Biochemist: How does a nanobody grip a site that mixes exposed aromatic rings, bare glycine backbone and long, positively charged side chains? The target is a TACO1/YebC-like second and third domain-containing protein from Mesangiospermae.

The target sequence, possibly a single domain, is FQQVYGFGGVGMVVEVLTDKITRSIADIRNVVKDCGAKLADPGSVTFRFRQARVVNIKVTDADKDQLLSVALDAGADDVIEPNFDDEDDSEEEVLERFYKIVTTSENYPVVLSKLQEEGLKFETDNGYELLPLNPIEVDDEAMELNKDLVFKLLELDDVDAVYTDQK

The starting nanobody is QVQLVESGGGLVQPGGSLRLSCVDSRSISSSVIENWYRQAPGKERELVAALINGKTAVYADSVKGRFTISRDNAKNTVYLQMRDLKPEDTAVYYCNLVDLGSTEEDPWGQGTQVTVSS

The two are predicted to dock like this:
Amino acid sequence: FQQVYGFGGVGMVVEVLTDKITRSIADIRNVVKDCGAKLADPGSVTFRFRQARVVNIKVTDADKDQLLSVALDAGADDVIEPNFDDEDDSEEEVLERFYKIVTTSENYPVVLSKLQEEGLKFETDNGYELLPLNPIEVDDEAMELNKDLVFKLLELDDVDAVYTDQK
Amino acid sequence: QVQLVESGGGLVQPGGSLRLSCVDSRSISSSVIENWYRQAPGKERELVAALINGKTAVYADSVKGRFTISRDNAKNTVYLQMRDLKPEDTAVYYCNLVDLGSTEEDPWGQGTQVTVSS
């Protein structure tokens, strides 16, 4: 992971999937510098996150109350509602939003089993995610600057994911 | 040159309390994140607390519930209040302030020694 200080105090963790780590670090550094953000020292941002097993379920495939029931029965840690980004969410973009059931690795198979028992569809490529311990609110200017930074980081071939603690 | 000055360390018994201070010759109002690190002899420097945008505090698991980070803009000072100190907390403590308005690396002070010993 590479760690970044974003705008408004937002922290970012950049997941890199490559065998060319040195080049990826340089590309990330250039994007960060060009956007006006800063690279962070190792361990300075990642502590603001927790690693969790997550199951993503489209909002069209279940409702929150149903998922809360599954989570309680399976011993999951949380059910997170999708967060609408501010701008021009179309009906189609809303349909691609996900509920997230947050759990431990030990309970993950139980969560999957309970979802199958309820006949619920879920994404089959679920894995680990970094979830913010304390999401950060920022003003509209910082939000737009952070959106641009995340977009440009994700355009890099070697970047697999960007996790932020922005609300 | 910009300098960070940490203070408030000392020798304390287990279960005791200390409040560390960090003063920067620059205004802390331009800082977006204020960090406290510690480094024990022979170990790597580790982050123990961060104050984000003057509002949100985040702590390492080893210090949650015992340490509190805060700042006082009028005094241009960042604090780390340490309670229920343990021998494992023995280290040199450093602060670091992140300012996005500067392209230079943010400076480190000399640190302040905290020793927890019976």

Structural biologist: It needs both nonpolar surfaces and polar partners. All the structures and changes in binding here are computed, not measured. Numbering runs sequentially along each chain, with no antibody scheme.

At the start, the binder's CDR1 meets target Y5 and G9. CDR2 lies across target G8, G9, F47, R48 and I136, with framework L47 against target S44 and F47. CDR3 gathers around target K38. Each trial is compared with the reference, the best design so far.

Biochemist: The first trial makes the swaps A50->Y in CDR2 and S102->W in CDR3.

Structural biologist: It ranks lower. Binder A50 rests against target F47, and the backbone of S102 hydrogen-bonds to target K38. The variant has no reliable pose, so crowding by either large ring is only a guess.

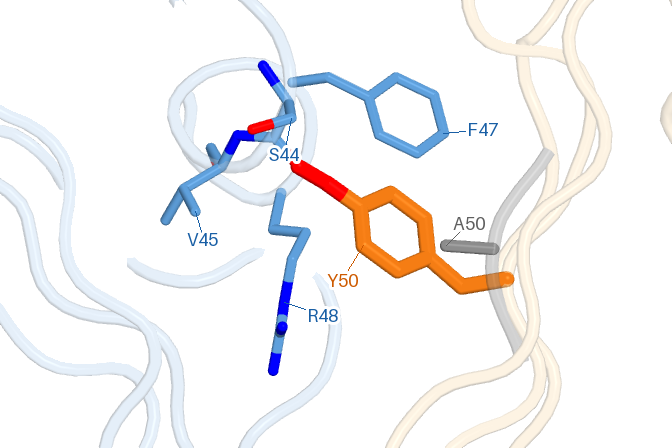
A50->Y near target S44, V45, F47 and R48, with the old side chain gray, the new one orange and target residues blue. Throughout, dashed lines are the polar contacts of just the one model drawn; the discussion ignores those that don't recur across predictions.

Biochemist: What about I52->T in CDR2, with D99->F and D106->N in CDR3?

Structural biologist: That is predicted to be severely damaging. In the reference, I52 touches target G9, R48 and I136, while target K38 bonds to D99's backbone and forms a salt bridge with D106. The variant cannot be placed confidently. Losing nonpolar surface and negative charge could both contribute.

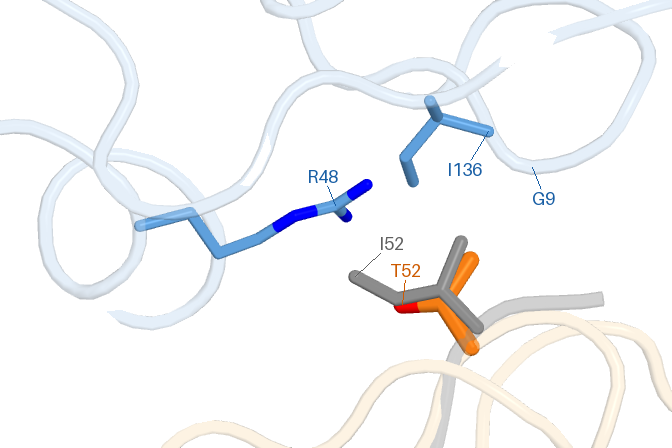
I52->T beside target G9, R48 and I136.

Biochemist: And A57->S with V58->I, both in CDR2?

Structural biologist: These are predicted to be tolerated, ranking about level. Serine only grazes target N134, as alanine does, and isoleucine lies against target F47 and R48 like valine. Neither finds a new partner, and the reference stays.

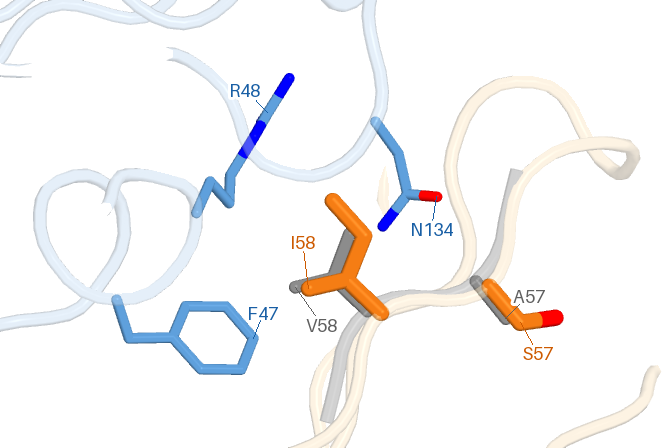
V58->I and A57->S near target F47, R48 and N134.

Biochemist: Next come I33->Y in CDR1, N53->Y and A57->N in CDR2, and V98->L in CDR3.

Structural biologist: The variant comes out far behind in the prediction, without a dependable pose. Binder I33 and V98 normally flank target Y5, N53 hydrogen-bonds to the backbone of target G8, and A57 brushes target N134. Every replacement is larger, so the fit may be too tight.

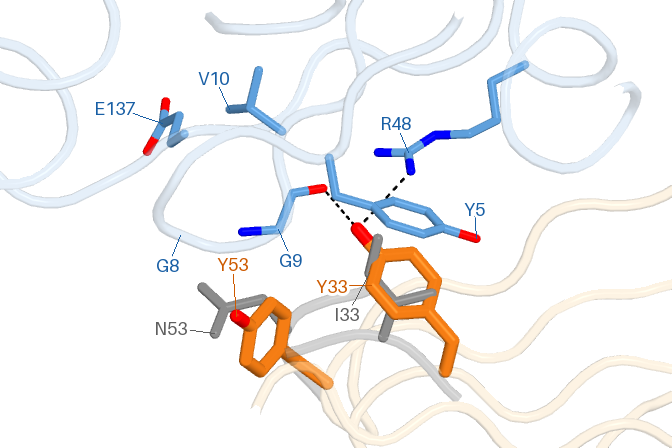
I33->Y and N53->Y near target Y5, G8, G9 and R48.

Biochemist: How do V32->S, I33->W, A50->L and L100->I fare?

Structural biologist: The calculation strongly disfavors them. V32 hardly reaches target G9, but I33 covers target Y5 and G9, A50 meets target F47, and L100 in CDR3 lies along target F7, A37 and K38. Extra bulk at 33 and 50 is again a suspect, though no trustworthy pose emerges to support that.

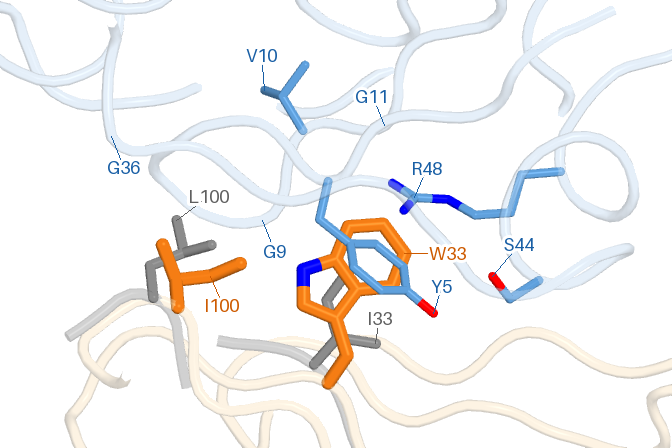
I33->W and L100->I near target Y5, G9, G36 and S44.

Biochemist: Take N35->H in CDR1, with I52->F and V98->L.

Structural biologist: That ranks much lower, with its placement unresolved. The swaps alter N35, which hydrogen-bonds to target Y5, and V98, which leans on the same residue. They also put a rigid ring where I52 fits among target G9, R48 and I136. Their effects cannot be separated.

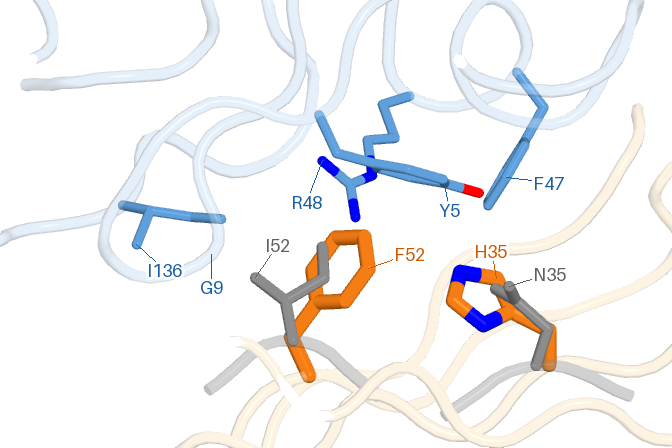
I52->F and N35->H near target Y5, G9, R48 and I136.

Biochemist: What happens with V58->N and, in CDR3, E104->D?

Structural biologist: The pair comes out ahead in the prediction and becomes the reference. N58 retains valine's contacts with target F47 and R48, while D104 loses glutamate's backbone bond to target K38.

Elsewhere, A57's backbone gains a hydrogen bond to target N134, V98 reaches target K38, and L100 meets target Y5. The N35 bond to Y5 disappears, as do the contacts of I33 with G9 and I52 with I136. The gain may come from this resettling of the whole interface.

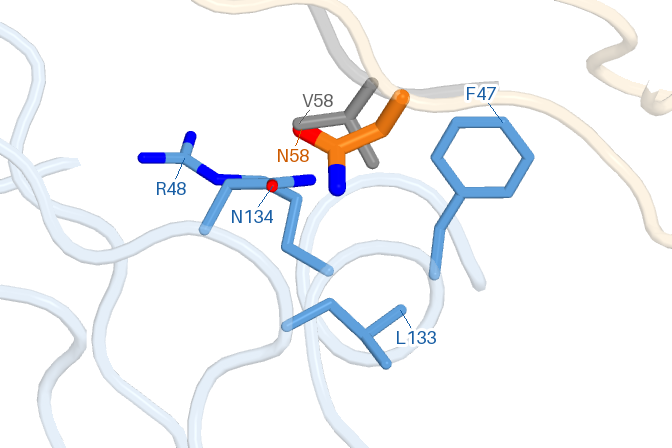
V58->N near target F47, R48, L133 and N134.

Biochemist: From there, consider A50->H, A57->N and N58->W.

Structural biologist: The result is inferior by the score. H50 trades target F47 for a hydrogen bond to target R48, W58 extends to target N134, and D104's backbone bonds to target K38. However, position 57 loses its bond to N134, I52 leaves R48, T56 leaves target I136, and V98 leaves K38. The larger side chains seem to gain contacts at their neighbors' expense.

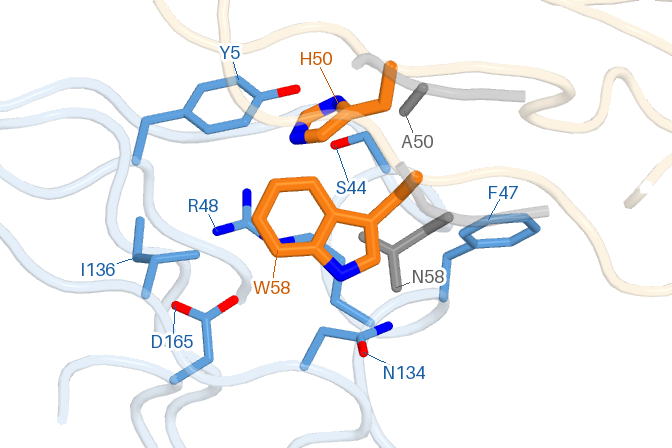
N58->W and A50->H near target F47, R48 and N134.

Biochemist: What of S31->D in CDR1, I52->V and D99->H?

Structural biologist: Together they are predicted to be advantageous, and all carry forward. Valine, smaller but still nonpolar, keeps target G9 and exchanges R48 for I136. D31 skims target G8 as serine does. H99 preserves the bond to target K38, which uses the binder's backbone and so need not require an acidic side chain. No swap can be credited alone.

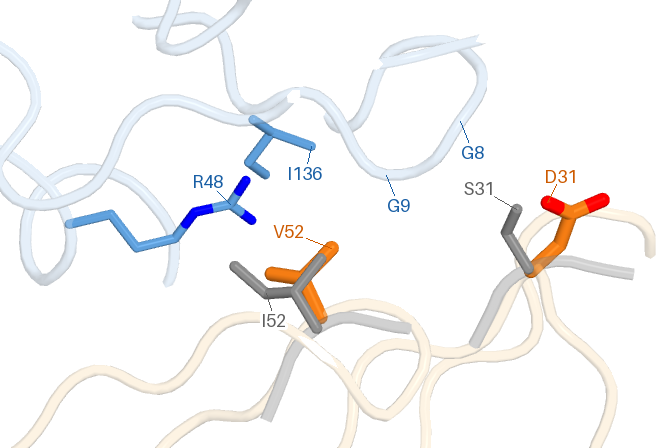
I52->V and S31->D near target G8, G9, R48 and I136.

Biochemist: Now N58->S and Y59->F in CDR2, plus S102->R.

Structural biologist: This trial ranks lower. The shorter S58 keeps target F47 but loses R48, and F59 stays at the fringe of F47 like tyrosine. R102 retains the backbone bond to target K38, but its positive charge may be unwelcome near a lysine.

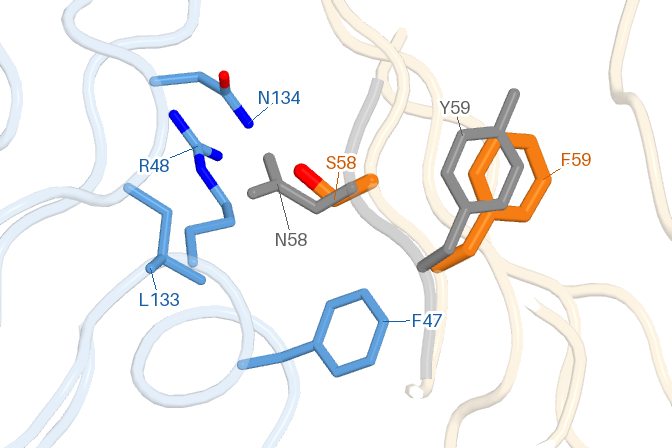
N58->S and Y59->F near target F47, R48, L133 and N134.

Biochemist: And E34->D in CDR1, with S102->D, T103->P and E105->P in CDR3?

Structural biologist: The calculation favors this set, making it the new reference. D102 keeps the backbone bond to target K38, and positions 34, 103 and 105 have no stable target contact before or after. D31 now sits against target G8 and hydrogen-bonds to its backbone. The prolines may stiffen CDR3, but that is an inference.

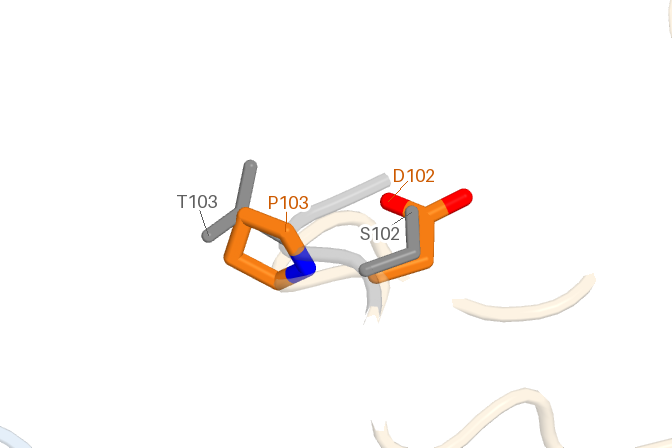
S102->D and T103->P, with no target residue close enough to be drawn.

Biochemist: Suppose we take I33->P, H99->N and L100->F.

Structural biologist: That falls far behind in the prediction. Binder I33 and L100 both rest on target Y5, and H99's backbone bonds to target K38. The variant's pose is uncertain, but reshaping both of those Y5 partners could plausibly disturb their fit.

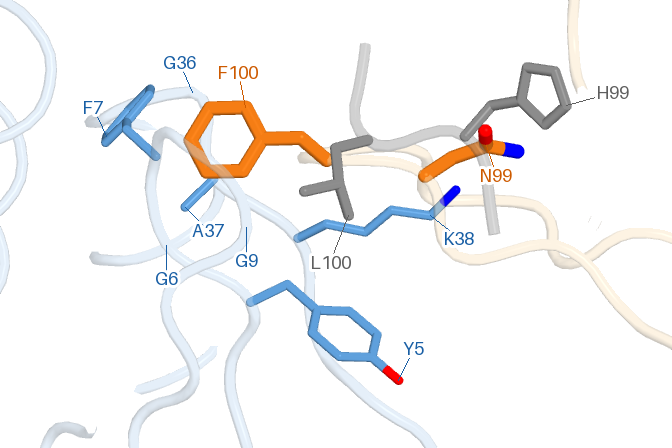
L100->F and H99->N, laid onto the earlier design's pose, near target Y5, F7 and K38.

Biochemist: How about N58->F, H99->D and D102->S?

Structural biologist: It ranks about even, so the reference stands. F58 adds target L133, N134 and I136 to F47 and R48, yet the broader contact brings no net gain. Positions 99 and 102 return to their starting residues and keep their backbone bonds to target K38. Opposing effects could be cancelling.

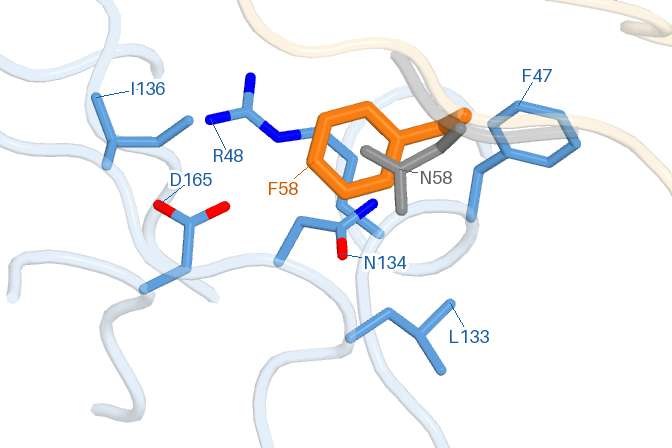
N58->F among target F47, R48, L133, N134 and I136.

Biochemist: Then D31->K, Y59->V, D104->E and D106->T?

Structural biologist: The variant is greatly inferior by the score. K31 loses the hydrogen bond to target G8, and T106 cannot form the salt bridge to target K38. Position 104, bonded to K38 through its backbone in this reference, stays so, and 59 remains marginal to target F47. The lost polar contacts are likely contributors.

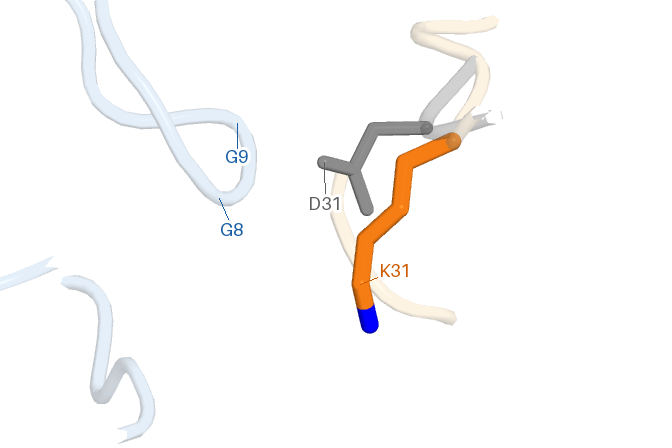
D31->K beside target G8 and G9.

Biochemist: What do Y59->L and D102->M do?

Structural biologist: They are heavily disfavored by the calculation and yield no credible pose. Y59 scarcely contacts target F47, and D102 bonds to target K38 through its backbone, so the contacts do not explain a loss this large.

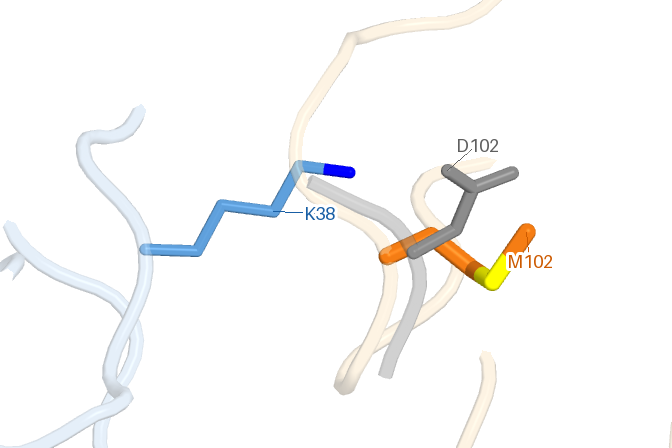
D102->M, laid onto the earlier design's pose, near target K38.

Biochemist: Which design is best overall?

Structural biologist: The one carrying S31->D, E34->D, I52->V, V58->N, D99->H, S102->D, T103->P, E104->D and E105->P. It ranks far higher than the start, and its predicted interface is moderately confident.

Its sequence is QVQLVESGGGLVQPGGSLRLSCVDSRSISSDVIDNWYRQAPGKERELVAALVNGKTANYADSVKGRFTISRDNAKNTVYLQMRDLKPEDTAVYYCNLVHLGDPDPDPWGQGTQVTVSS

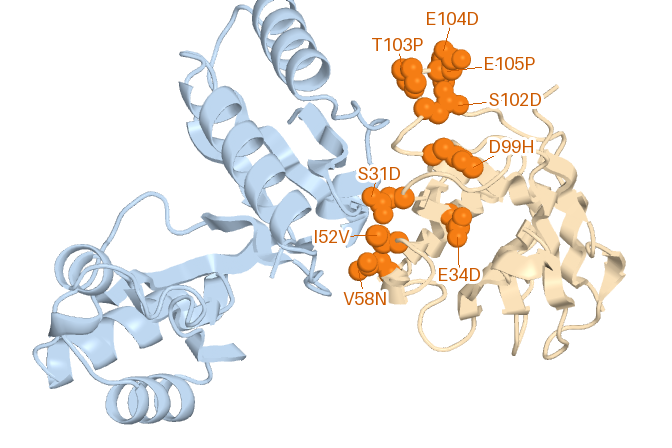
The whole final complex, with the target pale blue, the binder pale orange and side chains that differ from the start as orange spheres.

Biochemist: So what does this target want from a binder?

Structural biologist: The predictions favor modest nonpolar side chains: binder I33, V98 and L100 around target Y5, L47, A50 and A60 against target F47, and V52 against target G9 and I136. They favor polar D31 and N53 for the backbone of target G8. Target K38 takes a salt bridge from D106 and backbone bonds from 99, 102 and 104, in a loop with prolines at 103 and 105. A57's backbone bonds to target N134, while position 58 is more flexible in its chemistry, ideally reaching both F47 and R48.

Designs rank lower with added bulk at 33, 50 or 52, positive charge at 31 or 102, or replacement of Y59 or D106. Those swaps all come in combinations, so each warning is tentative.